The binder covers a mostly helical face of its target, a HEPN domain-containing protein from Ignavibacteriales. Aromatic and aliphatic side chains mingle there with polar and charged ones, and the binder lays two helices across them.

Target sequence: MLSLATNRIYYSIFYAISAVSIKDNFSTSKHKKLLGWLYKNYINTDILPKEFGKMIYACFENREKSDYDFLFELTKEEINGYYELAKKFFNAVTKILDV

Starting binder: MYKKKARKYLAKFANVMKEMSDDYSKFLANGDDKDKRKFIKSAAKNLKELRKLLKLAIEELDFDDDEEKKK

Computed backbone of the complex, before any changes:
Amino acid sequence: MLSLATNRIYYSIFYAISAVSIKDNFSTSKHKKLLGWLYKNYINTDILPKEFGKMIYACFENREKSDYDFLFELTKEEINGYYELAKKFFNAVTKILDV
Amino acid sequence: MYKKKARKYLAKFANVMKEMSDDYSKFLANGDDKDKRKFIKSAAKNLKELRKLLKLAIEELDFDDDEEKKK
Repeated sequence: MLSLATNRIYYSIFYAISAVSIKDNFSTSKHKKLLGWLYKNYINTDILPKEFGKMIYACFENREKSDYDFLFELTKEEINGYYELAKKFFNAVTKILDV
Repeated sequence: MYKKKARKYLAKFANVMKEMSDDYSKFLANGDDKDKRKFIKSAAKNLKELRKLLKLAIEELDFDDDEEKKK
């Protein structure tokens, strides 16, 4: 259950970043390139907090390993922390998109 | 054992994700301004829904120990 919910969060983060990028006339299907674009344009410019970048990068790297078993090693507290940070990220992105 | 609400929220989360994926795929296939605006508008709406569903799911995770929700 928890690993399945975490995987859903990863894909939702990808589509959130994609929406921002497409609004700014950039598009790519390559996940690492999209993350780099977000870093350059939003995180390194302090429009978005740097903590979002760390979370998103960790999610991308763990998905690339293809092992949901890595997520099973996280405590409930660690998983809850990722969910809270993802929630904050979604709120920030929706504000960007509503403009 | 898991609350019915938690399972229902995760299912709704998956449905919202499918809508976003479909809109994204249509933009990639066509690349026109109509599909771009549709994806962005849909993404803003759907991310608000995902945030609400995630908040509710987190509350159900906090209650998995059930120490504070004892009847």

All structures here are computed, and every statement about binding rests on a prediction rather than a measurement. Mutations are always in the binder, and each mutant is built on and compared with the current lead, the best design so far.

## Mutant 1: F39M

F39M is predicted to weaken binding. In the binder's second helix, Phe39 rests against the target's Ser18, Ala19 and Ile22. The methionine mutant has no reliable docked structure, so we can only infer that this patch prefers a rigid ring to a flexible chain.

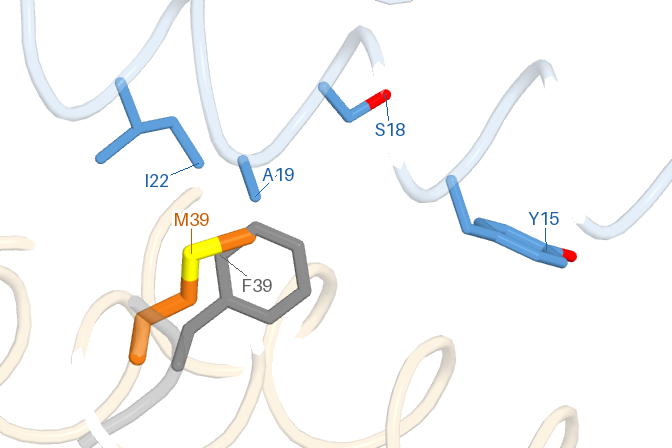
F39M near target Tyr15, Ser18, Ala19 and Ile22, with the old side chain gray, the new one orange and target residues blue. Dashes in these pictures mark polar contacts in a single prediction; the text follows the consensus of the predictions, so the two can differ.

## Mutant 2: F13N

The calculation favors F13N, which becomes the current lead. In the first helix, Phe13 lies against target Arg8, Ile9 and Ser12; asparagine instead hydrogen-bonds to Arg8. The binder's Leu10 backbone also gains a hydrogen bond to Arg8, and its Asn46 one to Ser12. A smaller, polar residue seems to let these partners pair up.

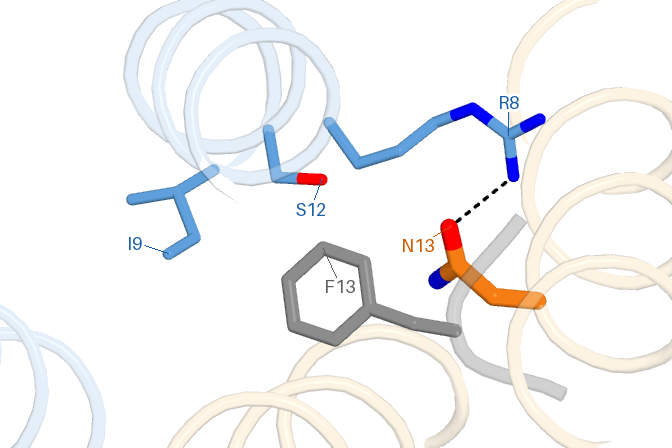
F13N with target Arg8, Ile9 and Ser12.

## Mutant 3: S21L

Predicted binding is reduced by S21L. Leucine replaces a hydrogen bond from the first helix to target Tyr15 with nonpolar contact, and binder Tyr24 loses touch with target Phe14. The added bulk may displace this neighbor.

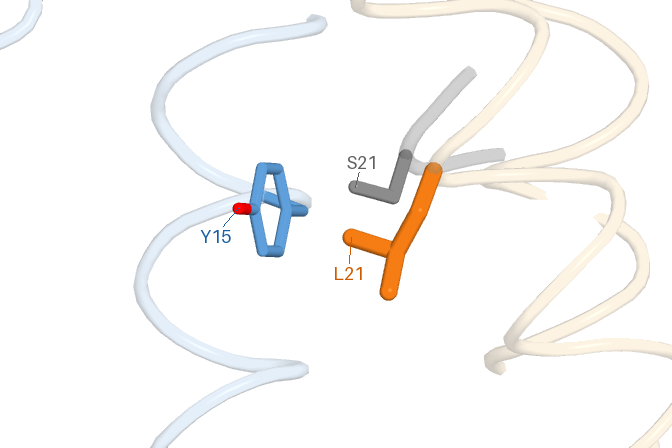
S21L beside target Tyr15.

## Mutant 4: A14P and F27W

This first-helix pair is predicted to be very harmful. Ala14 only grazes target Arg8, while Phe27 leans on target Ile22; the mutant cannot be placed with confidence. Proline disrupts helical hydrogen bonding and is the natural suspect, but tryptophan may contribute.

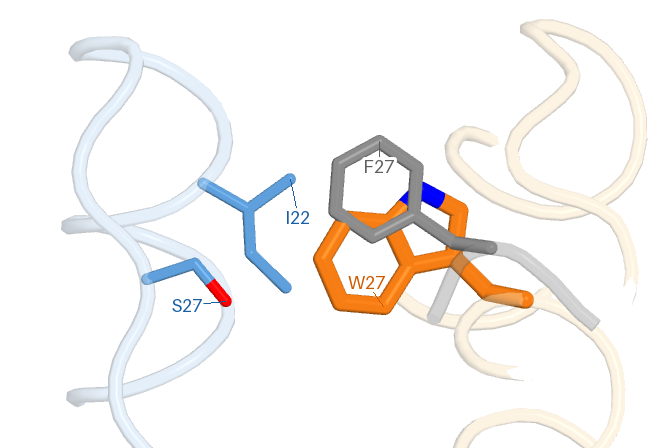
F27W near target Ile22 and Ser27.

## Mutant 5: L50M and D65M

Together these are predicted to strengthen binding, and both are kept. In the second helix, Met50 retains leucine's contacts with target Ile9 and Phe90 and adds Arg8 and Ser12, plausibly through its longer reach. Met65 just brushes target Lys76, where aspartate had no stable partner. Their contributions cannot be separated.

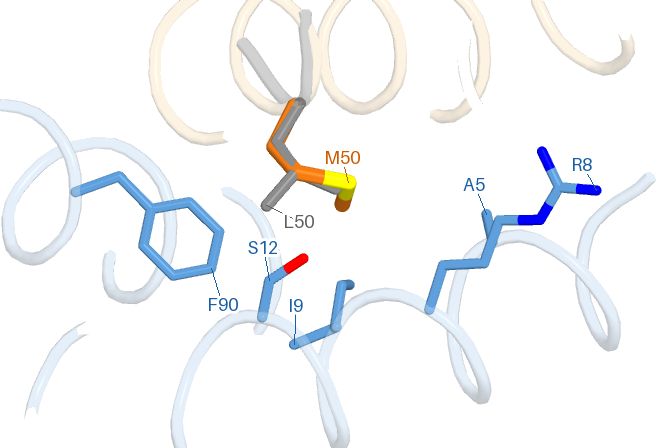
L50M among target Ala5, Arg8, Ile9, Ser12 and Phe90.

## Mutant 6: L10Y and S21A

This mutant is expected to be a stronger binder and becomes the current lead. In the first helix, Tyr10 lies against target Leu4 and Ala5, where leucine touched Met1, Leu4 and Arg8; the backbone bond to Arg8 survives. Ala21 trades serine's hydrogen bond for packing against target Tyr15. That bond thus appears dispensable, suggesting that leucine's problem here was size.

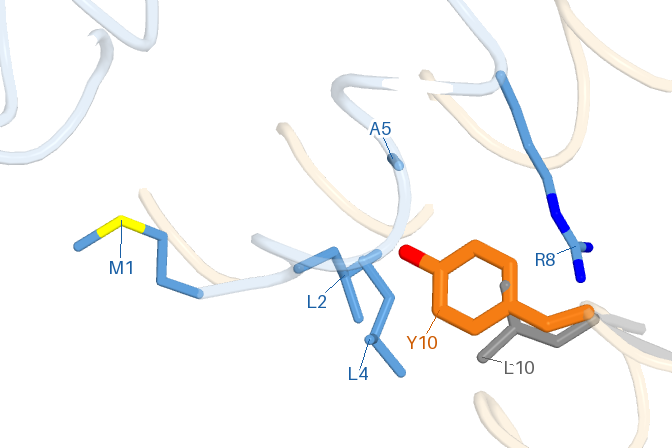
L10Y with target Met1, Leu4, Ala5 and Arg8.

## Mutant 7: Y24W and A43F

The calculation strongly disfavors this pair. In the first helix, Trp24 gains target Ser18 but loses Phe14. In the second, Phe43 reaches target Tyr15, Ala16, Ala19, Val93 and Leu97, where alanine made little contact. Meanwhile binder Leu47, Met50 and Arg51 each lose a partner. The extra bulk may wedge the surfaces apart.

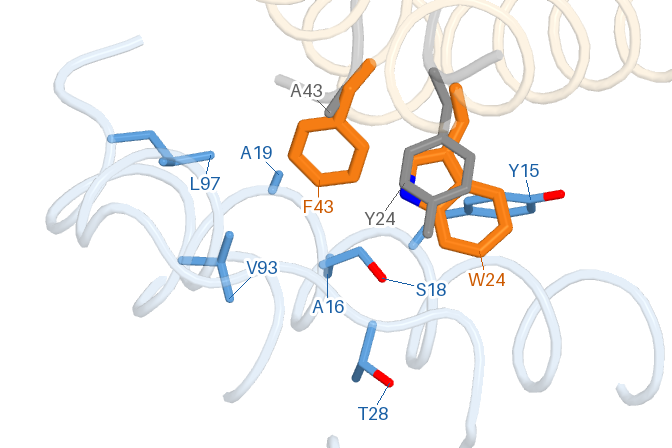
Y24W and A43F with target Tyr15, Ala16, Ser18, Ala19, Val93 and Leu97.

## Mutant 8: K55A

Predicted binding is essentially unchanged by K55A, which is not kept. Lysine and alanine at this second-helix position both only skim target Lys87, so little is apparently at stake.

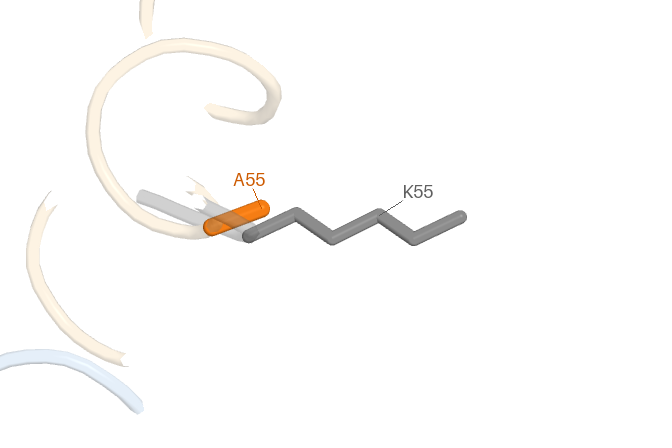
K55A, with no target residue close enough to be drawn.

## Mutant 9: K36R and L61I

These second-helix mutations are predicted to be harmless but no help, and the current lead stands. Arg36 keeps lysine's hydrogen bond to target Asn25, adds one to the Ile22 backbone and loses Lys23. Ile61 preserves leucine's contacts with target Lys76, Ile79, Asn80 and Tyr83, adding Leu2. Similar chemistry seems to do a similar job.

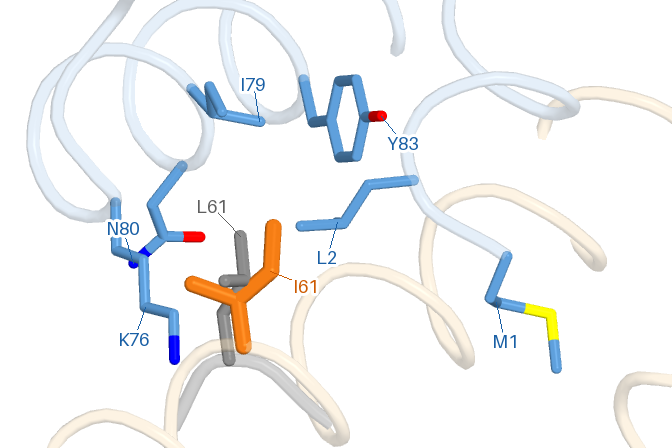
L61I with target Leu2, Lys76, Ile79, Asn80 and Tyr83.

## Mutant 10: L53E and E60V

The calculation is indifferent to this second-helix pair, so neither is retained. Glu53 exchanges leucine's contact with target Ala5 for a salt bridge to Arg8, while Val60 gives up glutamate's contact with target Met1. Binder Asn13 replaces Tyr10 as a backbone partner of Arg8. Gains and losses may cancel.

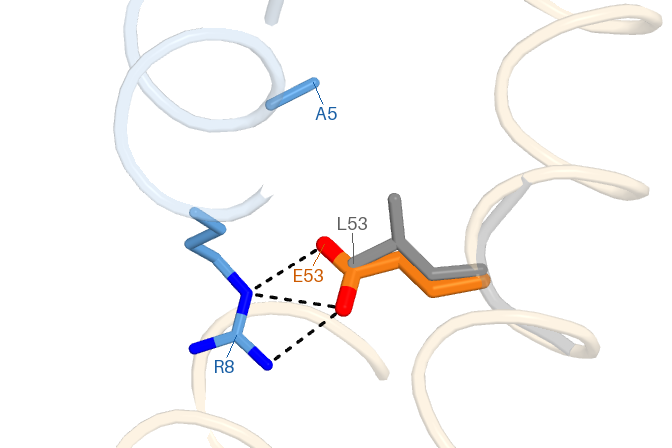
L53E beside target Ala5 and Arg8.

## Mutant 11: Y2W, A57L and D62K

Predicted binding improves, and all three are carried forward. In the second helix, Leu57 offers target Tyr83 more nonpolar surface than alanine did. Lys62 forms a salt bridge with target Glu84, replacing aspartate's hydrogen bond to Asn80. Either could help. In the binder's opening loop, neither Tyr2 nor Trp2 makes lasting contact.

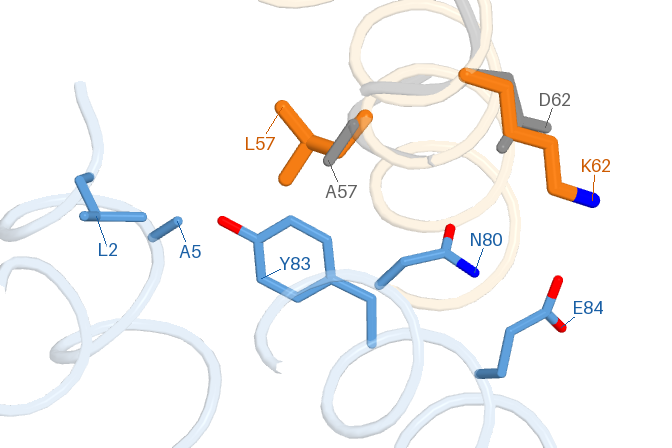
A57L and D62K near target Asn80, Tyr83 and Glu84.

## Mutant 12: Y10R, A21Y and Y24S

This first-helix mutant is expected to be a weaker binder. Arg10 loses tyrosine's packing against target Leu4, Ala5 and Arg8. Ser24 keeps target Tyr15 but abandons Phe14 and Ile22, while Tyr21, like alanine, touches only Tyr15. Losing the two aromatic rings is a plausible cause, though crowding at position 21 could also matter.

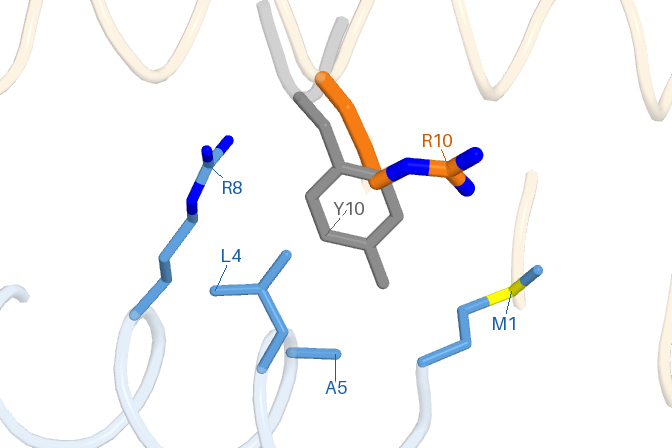
Y10R with target Met1, Leu4, Ala5 and Arg8.

## Mutant 13: A6T, I40L and K69A

The combination is predicted to be helpful and becomes the current lead. In the second helix, Leu40 keeps isoleucine's contact with target Lys23 and adds Ala19. Positions 6 and 69, in the first and second helices, have no persistent partner before or after. Elsewhere, binder Trp2 settles against target Met1 and Ala5, while Lys36 loses its bond to target Asn25. These contacts single out no cause.

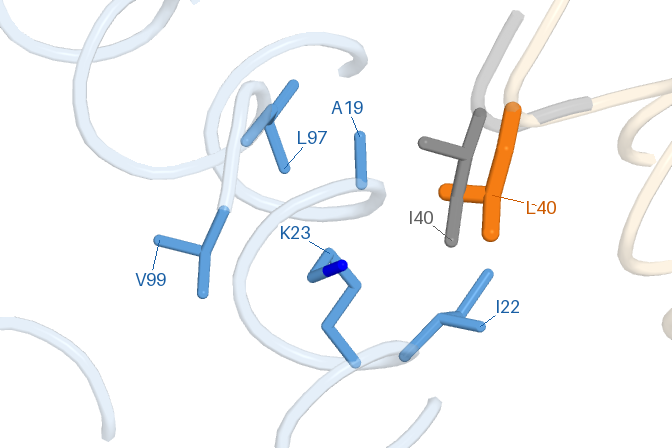
I40L near target Ala19, Ile22, Lys23 and Leu97.

## Mutant 14: L47R, M50E and E68Y

These second-helix mutations are predicted to weaken binding greatly, and no trustworthy complex emerges. Leu47 and Met50 had covered target Phe90, along with Val93 and Ile9 respectively, and Glu68 had formed a salt bridge with target Lys76. Burying charges against nonpolar residues is probably costly, though the lost bridge may share the blame.

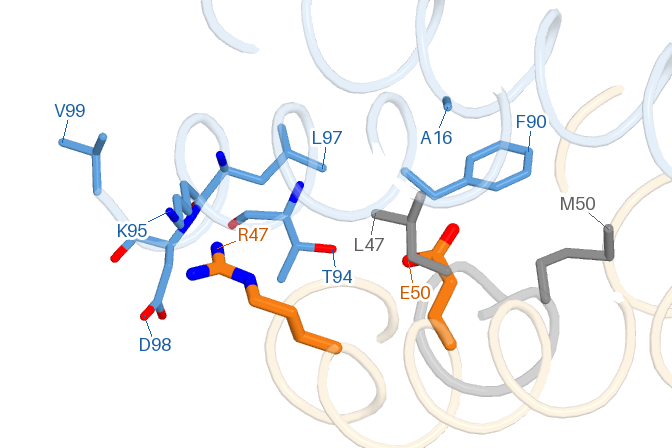
L47R and M50E laid onto the earlier design's pose, near target Ala16, Phe90, Thr94 and Leu97.

## Mutant 15: F27Y and D64Y

This pair is disfavored by the calculation. Tyr27, in the first helix, touches target Ile22 just as phenylalanine does. Tyr64, in the second, loses aspartate's faint contact with target Lys76. Such small differences do not explain the result.

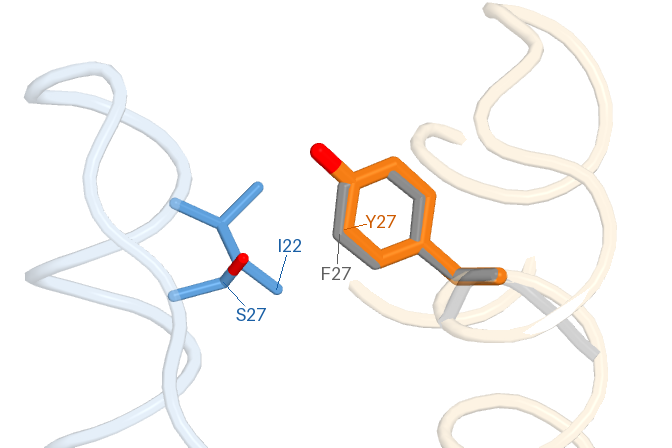
F27Y near target Ile22 and Ser27.

## Mutant 16: L28M, R37L and K55D

Predicted binding is improved, and all three mutations stay. In the first helix, Met28 touches target loop residues Ser27 and Thr28, where leucine met Ser29. In the second, Asp55 forms a salt bridge with target Lys87, while position 37 still lacks a partner. Binder Lys36 also regains its bond to target Asn25. Since K55A was neutral, any benefit at position 55 probably comes from adding negative charge rather than just removing positive charge.

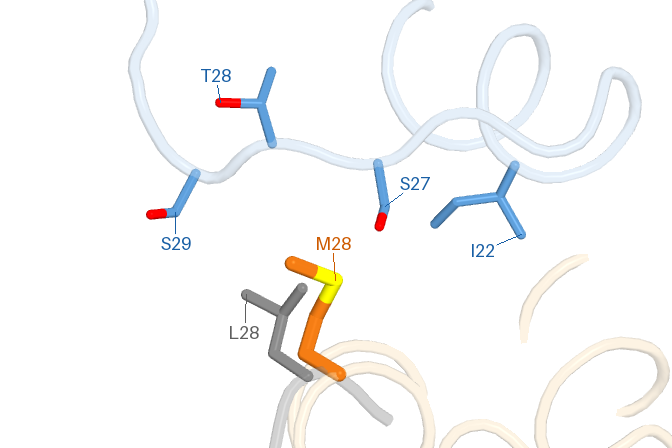
L28M with target Ile22, Ser27, Thr28 and Ser29.

## What the target wants

Mutant 16 is the best design overall, with a confidently modelled interface and far stronger predicted binding than the starting binder.

Final binder: MWKKKTRKYYAKNANVMKEMADDYSKFMANGDDKDKLKFLKSAAKNLKEMRKLLDLLIEELKFDMDEEAKK

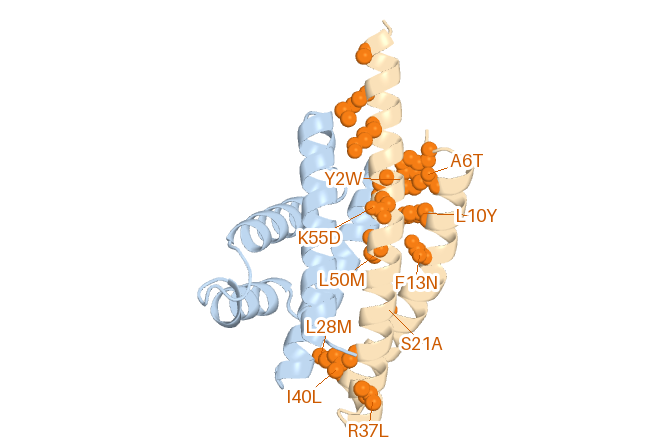
The final complex, with the target pale blue, the binder pale orange and side chains that differ from the start as orange spheres.

The predictions favor a largely nonpolar core. Binder Tyr24, Phe27 and Phe39 bring aromatic rings to the patch around target Tyr15 and Ile22, and Tyr10 covers target Leu4 and Arg8. Binder Leu47, Met50 and Leu54 surround target Phe90, while Leu57, Ile58 and Leu61 meet target Tyr83.

Polar partners complete the modelled interface: binder Lys36, Asn46 and Arg51 hydrogen-bond to target Asn25, Ser12 and Asn91, and Asp55 and Glu68 pair with target Lys87 and Lys76. Asparagine is favored over phenylalanine at binder position 13, although its direct contact does not persist in the final model.

The calculations argue against methionine at binder position 39 and bulk at position 21. Less certainly, because these came in combinations, they warn against large rings at 43, replacing Tyr24, charges at 47 and 50, and proline within the first helix.